Researcher: The target is the bacterial CRISPR-associated protein Csx16: MTVWLVSRHPGAGEWVRRQGIRVDRQVEELDPAQVAAGDVVLGTLPLHLAAAVCERGARFWALSLDVPREWRGRELSAGDMDRLGARLEEFRVERRPGTRPEPAAAGEEEGR

The starting design is an 82-residue minibinder: SKRRDYYFVERNGKLEGAYPLRDKDGELVELSISHSKAMADEVAELFKASGGKTFADFDAFAEENADRLNAIADRYIALERQ

Predicted starting complex, target first:
Amino acid sequence: MTVWLVSRHPGAGEWVRRQGIRVDRQVEELDPAQVAAGDVVLGTLPLHLAAAVCERGARFWALSLDVPREWRGRELSAGDMDRLGARLEEFRVERRPGTRPEPAAAGEEEGR
Amino acid sequence: SKRRDYYFVERNGKLEGAYPLRDKDGELVELSISHSKAMADEVAELFKASGGKTFADFDAFAEENADRLNAIADRYIALERQ
Repeated sequence: MTVWLVSRHPGAGEWVRRQGIRVDRQVEELDPAQVAAGDVVLGTLPLHLAAAVCERGARFWALSLDVPREWRGRELSAGDMDRLGARLEEFRVERRPGTRPEPAAAGEEEGR
Repeated sequence: SKRRDYYFVERNGKLEGAYPLRDKDGELVELSISHSKAMADEVAELFKASGGKTFADFDAFAEENADRLNAIADRYIALERQ
């Protein structure tokens, strides 16, 4: 079991460890092909990566915090993250495919 | 097509919402899970009002209500882009 942390904040690893949670690898961008079933992924992911992680049988814990506009782009310490209300919440994300959009249905492709 | 691709999302075992992959013009939506709470809440309220509780319930709900969900998504995407 590998515990991944996906974050650009240098204080995130320390903050997570302060919660009593092991972090084995910290990355800024996750390649879901490297994630094994039973792994734990912490941090921030776009929806498609969160879905890929869950599909591979890993658990995903989003690191939620409210970053005020004046703090955007700023590197956050673990103390800063505590001040901003950082917390871990487990998310399960599943892609639900729609009706496949066709450029046009057969018979309609000819513009009629 | 009526029904778009969606990501169905649960937070701590409770429905958080659903998020489309693309806008009405086919461009990828760059929303994170934590990014669009208001949209998530609106979809979740509509889904609960329909009696939905599970991923399977959402799939059926999304198929039956595709136009409504597409309109909600388009409105919030437009607001996010202002």

Where do they meet?

Modeller: The binder's first strand pairs with the target strand running from E89 to R96. Binder side chains also reach the target helix at L47, H48 and A51, while the binder's N-terminal loop follows target P97 to T99. All structures and binding outcomes here are computational estimates, not measurements.

Researcher: What do D5N and E10Q do to the binder?

Modeller: They are predicted to weaken binding greatly. In the baseline, loop residue D5 forms a salt bridge with target R95, and strand residue E10 pairs with the backbone of target R92. The variant has no reliable placement. Removing negative charge beside two arginines may be responsible, but the mutations cannot be judged separately.

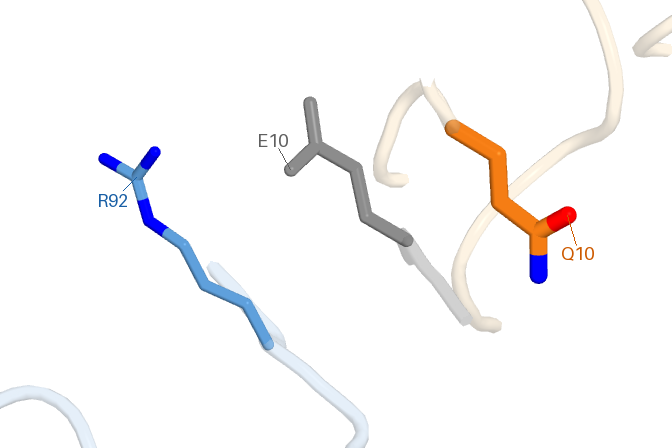
E10Q overlaid on the baseline pose near target R92, with the old side chain gray, the new one orange and target residues blue. Only one of the repeated predictions is pictured each time, with dashes for its possible hydrogen bonds; only those that persist from model to model count as bonds in the text.

Researcher: And R11E with Y19W?

Modeller: Predicted affinity falls sharply, with no dependable pose. Binder R11 makes a salt bridge to target E89, and Y19, on the second strand, rests against target L47. Glutamate would probably repel E89, though the larger tryptophan could also interfere.

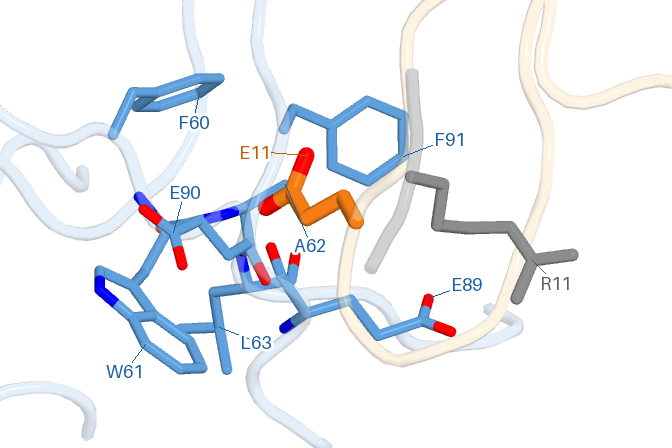
R11E overlaid on the baseline pose, with target residues including E89, E90 and F91.

Researcher: How about F8W and D59W?

Modeller: That variant comes out far behind in the prediction, and its position is uncertain. Binder F8 leans on target R96, which also forms a salt bridge with D59 in the binder's second helix. Two tryptophans remove that charge pairing and may crowd the arginine.

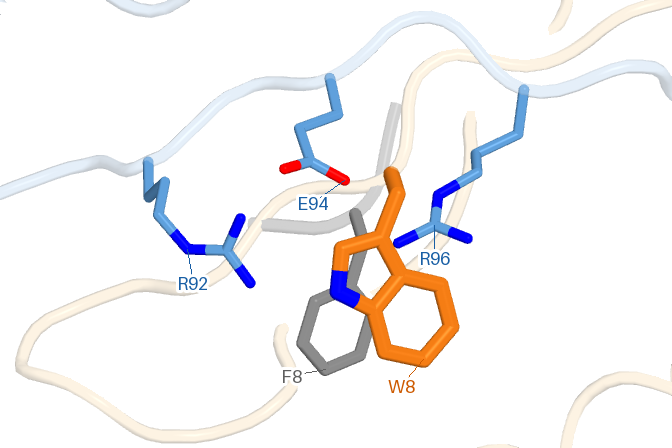
F8W beside target R92, E94 and R96.

Researcher: What happens with F8L and R11K?

Modeller: Predicted affinity rises, and this becomes the baseline. L8 keeps the backbone hydrogen bond to target E94 and the contact with R96. K11 preserves the salt bridge to target E89 and still lies against F91. Binder K2 also gains contact with target T99. Shorter side chains may fit more easily, but such similar contacts offer little explanation.

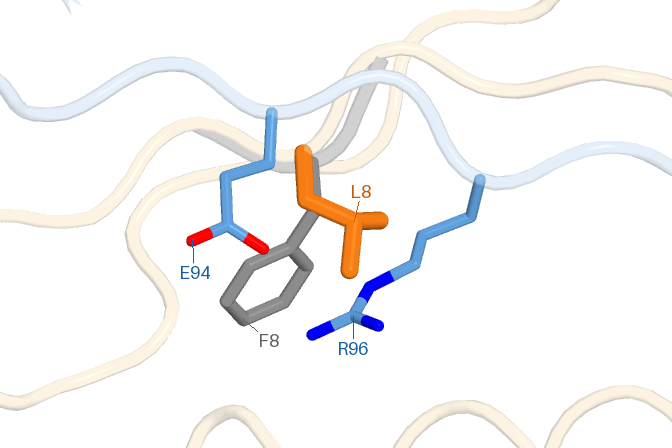
F8L beside target E94 and R96.

Researcher: What about L21I and I33Q?

Modeller: The pair is predicted to strengthen binding, so both carry forward. Loop residue L21 has no consistent target contact, whereas I21 reaches target R95. Position 33, in the first helix, makes no lasting contact either way, and binder K2 loses its hold on target T99. Isoleucine against the arginine's hydrocarbon stem could explain the gain, although I33Q may contribute indirectly.

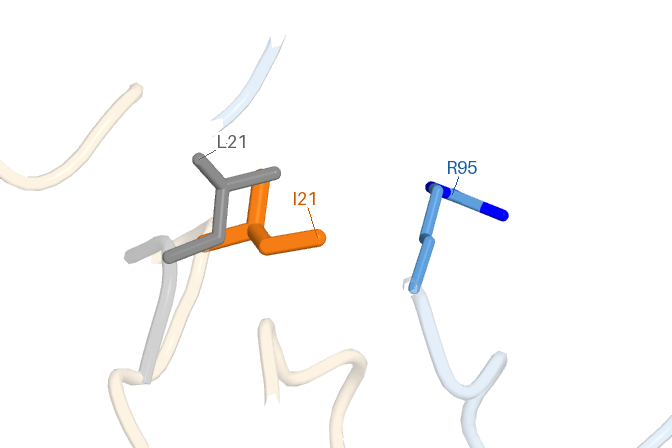
L21I beside target R95.

Researcher: How do R4D and D5L fare in the N-terminal loop?

Modeller: They come out far behind in the prediction. Position 4 only grazes the target before and after, but L5 loses the aspartate's salt bridge to target R95 and hydrogen bond to G98. The binder shifts: its R3 loses hydrogen bonds and its I21 leaves R95. New contacts from binder A66, N70 and D74 to target T99 and R100 apparently fail to compensate.

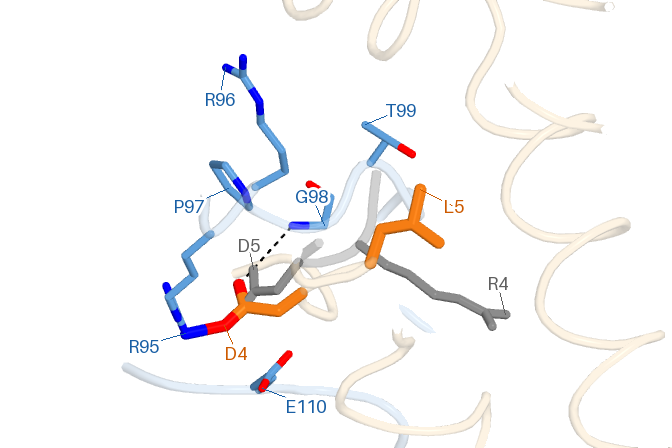
R4D and D5L near target R95 to T99, with the old binder overlaid on the new pose.

Researcher: And Y6E with V9Y, in the first strand?

Modeller: Predicted affinity drops steeply, and no trustworthy pose emerges. Baseline Y6 pairs with the backbone of target R96, while V9 nestles against target F91 and V93. Tyrosine may be too bulky at position 9, and glutamate is less inclined to form a strand than the tyrosine it replaces.

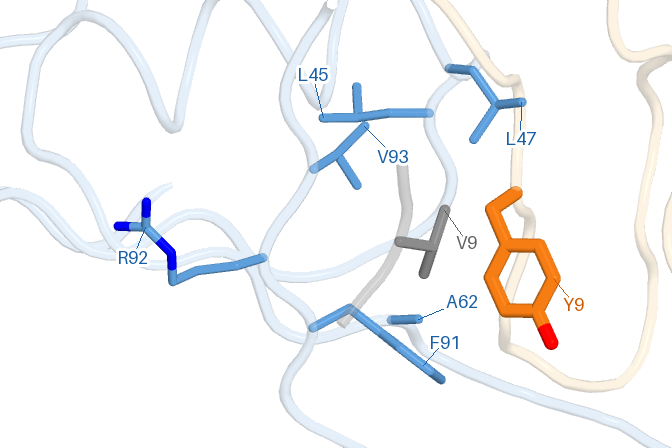
V9Y overlaid on the baseline pose, with target residues including L47, F91 and V93.

Researcher: What if V9Y comes with K11H instead?

Modeller: Binding is predicted to weaken, though less severely. Y9 touches target F91 but loses V93. H11 gives up the salt bridge to target E89 and hydrogen-bonds to the backbone of E90. Those losses seem to outweigh the gains, which include contacts from binder E16 and F55.

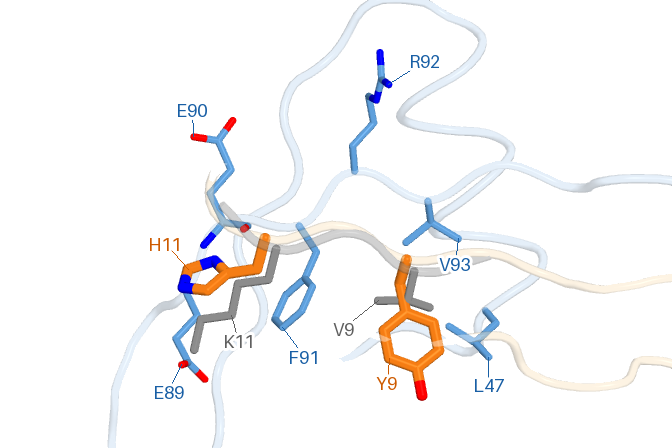
V9Y and K11H with target L47 and E89 to V93.

Researcher: What do Y6Q and L8Q give?

Modeller: A large fall in predicted affinity, with no settled placement. Baseline Y6 and L8 hydrogen-bond through their backbones to target R96 and E94. Glutamine could make those bonds too, so the trouble may be lost hydrophobic packing or a less stable strand.

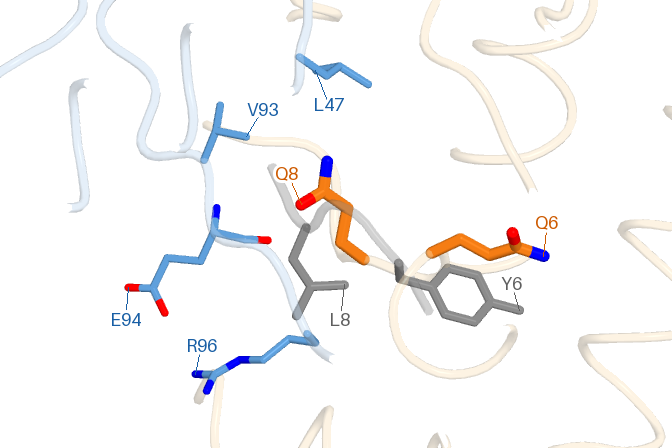
Y6Q and L8Q overlaid on the baseline pose near target L47, V93, E94 and R96.

Researcher: How about R3S and E10D?

Modeller: They are predicted to weaken binding greatly, leaving the pose unresolved. In the baseline, R3 holds the target loop through hydrogen bonds to P97 and T99, and E10 now has a salt bridge to target R92. Serine offers less surface, while aspartate has less reach and suits strands poorly; either could matter.

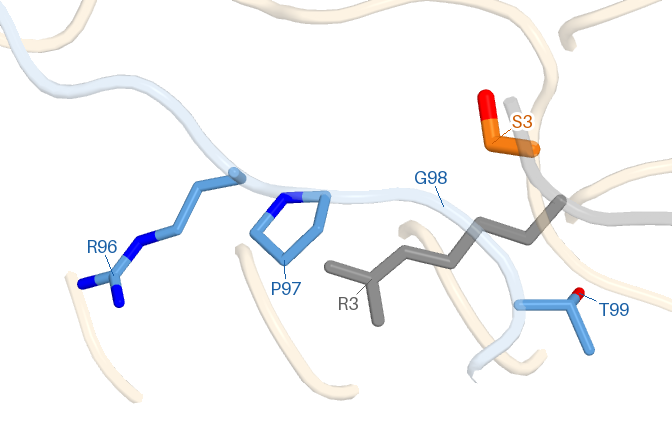
R3S overlaid on the baseline pose beside target R96 to T99.

Researcher: And R3H with Y6D?

Modeller: The prediction puts this variant far behind and cannot place it reliably. Histidine may not reproduce the arginine's fit along target P97 to T99, and aspartate may unsettle the backbone pairing with target R96.

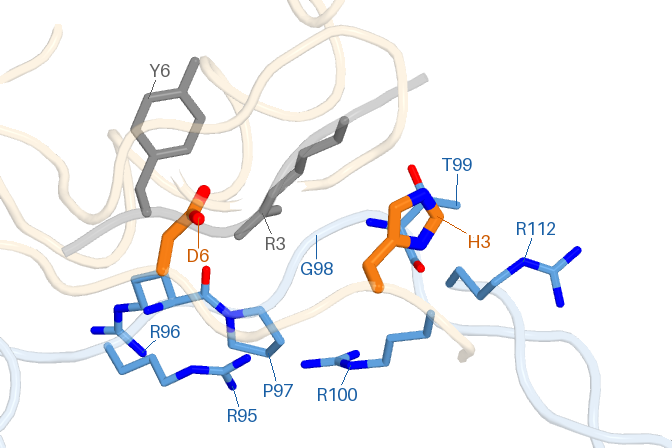
R3H and Y6D overlaid on the baseline pose near target R95 to R100.

Researcher: What comes of Y7L and F55Q?

Modeller: Predicted affinity falls. Binder Y7 spans the target's helix and strand, touching L47, H48, A51, V93 and R95; leucine retains only L47 and R95. In the binder's second helix, Q55 replaces packing against target E94 with a hydrogen bond. Losing the ring's broad coverage is a likely cause, though it is not isolated.

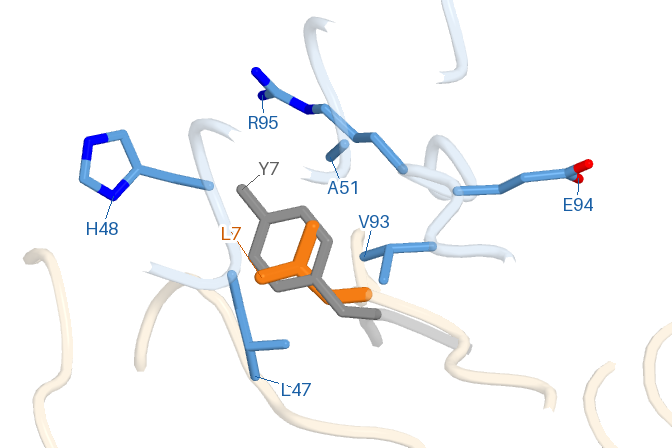
Y7L among target L47, H48, A51 and V93 to R95.

Researcher: What about E10M and F55Y?

Modeller: Predicted affinity is essentially unchanged, so the baseline stays. M10 keeps the backbone pairing with target R92 and lies against it in place of the salt bridge. Y55 trades contact with target E94 for a hydrogen bond to R92. Either the charge at position 10 is dispensable or the new contacts offset its loss.

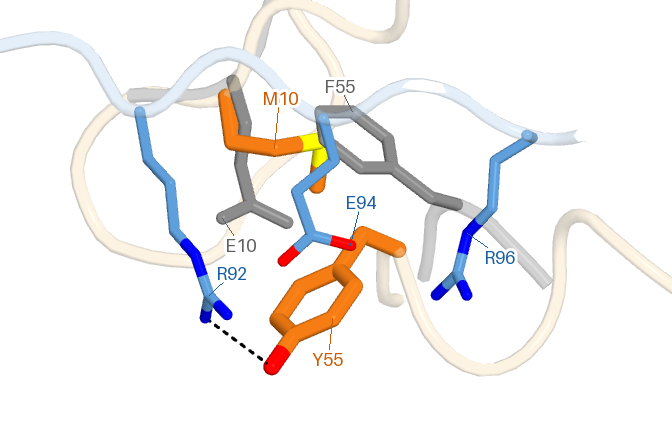
E10M and F55Y beside target R92, E94 and R96.

Researcher: And K2Y with R4W?

Modeller: This variant comes out behind in the prediction. Old and new residues alike merely brush the target, position 2 near T99 and position 4 near R96 to G98. The contacts don't explain the decline.

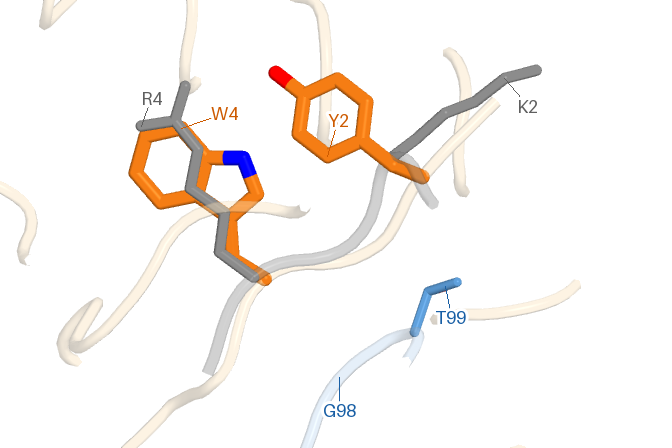
K2Y and R4W near target G98 and T99.

Researcher: How do L8V and F55L fare?

Modeller: They come out ahead in the prediction and join the baseline. V8 keeps its backbone bond to target E94 and contact with R96, and L55 still rests on E94. Binder F58 now reaches target R96, and binder E16 meets target F91. Smaller hydrophobic residues may let their neighbours settle closer, and valine favors strands.

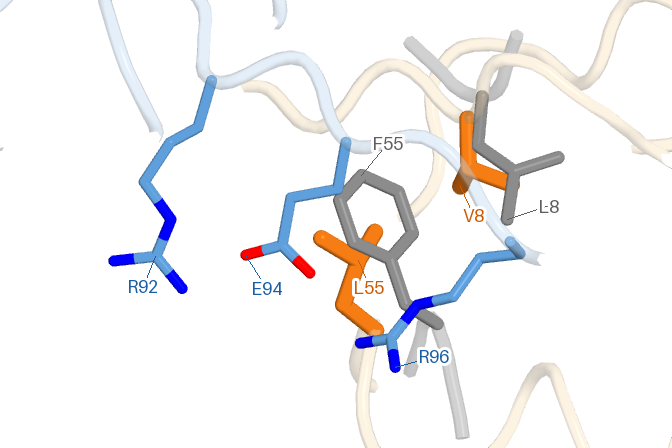
L8V and F55L beside target R92, E94 and R96.

Researcher: What happens with E10V and K37L?

Modeller: Binding is predicted to weaken. V10 retains the backbone bond to target R92 but loses the salt bridge, without the packing methionine offers. That may account for it, although position 37 in the first helix, with no persistent target contact before or after, could act indirectly.

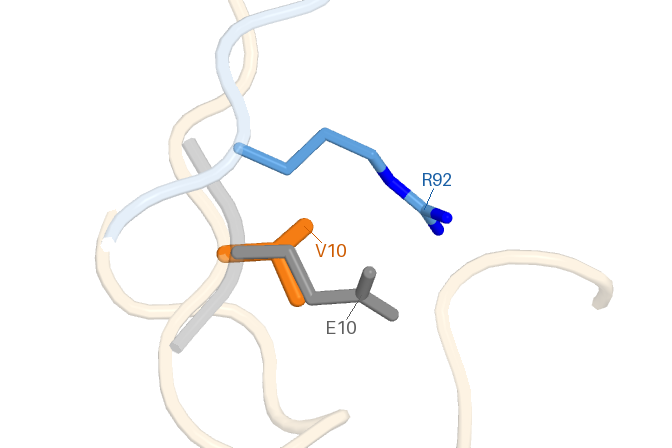
E10V beside target R92.

Researcher: And V8L with K37L?

Modeller: Predicted affinity falls, and the baseline stands. L8 makes the same contacts with target E94 and R96 as valine, and L37 gains none, so the contacts give no explanation. Valine may fit better, but K37L appears in both this variant and the previous one and could contribute to both declines.

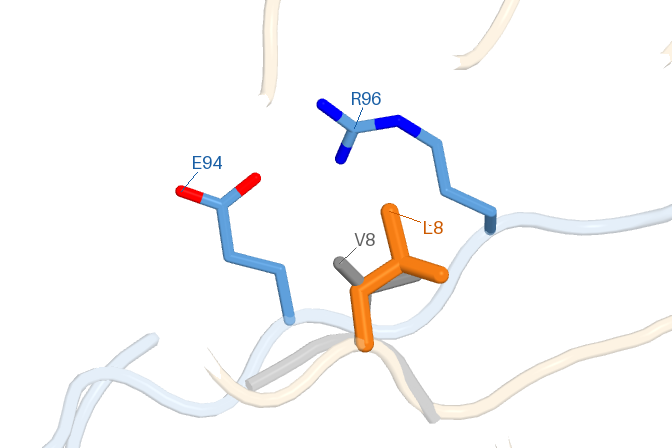
V8L beside target E94 and R96.

Researcher: Which design is best overall?

Modeller: The one carrying F8V, R11K, L21I, I33Q and F55L relative to the start. Its predicted affinity is far higher, and its interface is modelled with confidence.

Its sequence is: SKRRDYYVVEKNGKLEGAYPIRDKDGELVELSQSHSKAMADEVAELFKASGGKTLADFDAFAEENADRLNAIADRYIALERQ

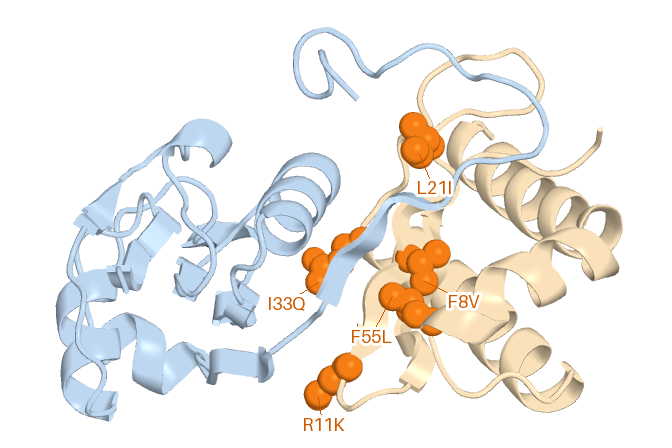
The final complex, with the target pale blue, the binder pale orange and side chains that differ from the start as orange spheres.

Researcher: What does this target want from a binder?

Modeller: The predictions favor a strand whose positions 6, 8 and 10 pair with the backbone of target R96, E94 and R92. Because the mutations come in pairs, individual preferences remain inferences. On the binder, they point to tyrosine at 6, a broad aromatic at 7 to span the target's helix and strand, and compact hydrophobic residues at 8 and 9. Aliphatic residues at 21 and 55 suit the stems of target R95 and E94.

Around that core, the predictions favor complementary charges: binder D5 for target R95, D59 for R96, and K11 for E89, with binder R3 holding the target loop. Position 10 appears to need a side chain that engages target R92, either glutamate or, alongside Y55, methionine. They argue against removing the acid at 5, putting one at 11, replacing Y6 with an acid or amide, and crowding positions 8, 9 or 59 with large rings.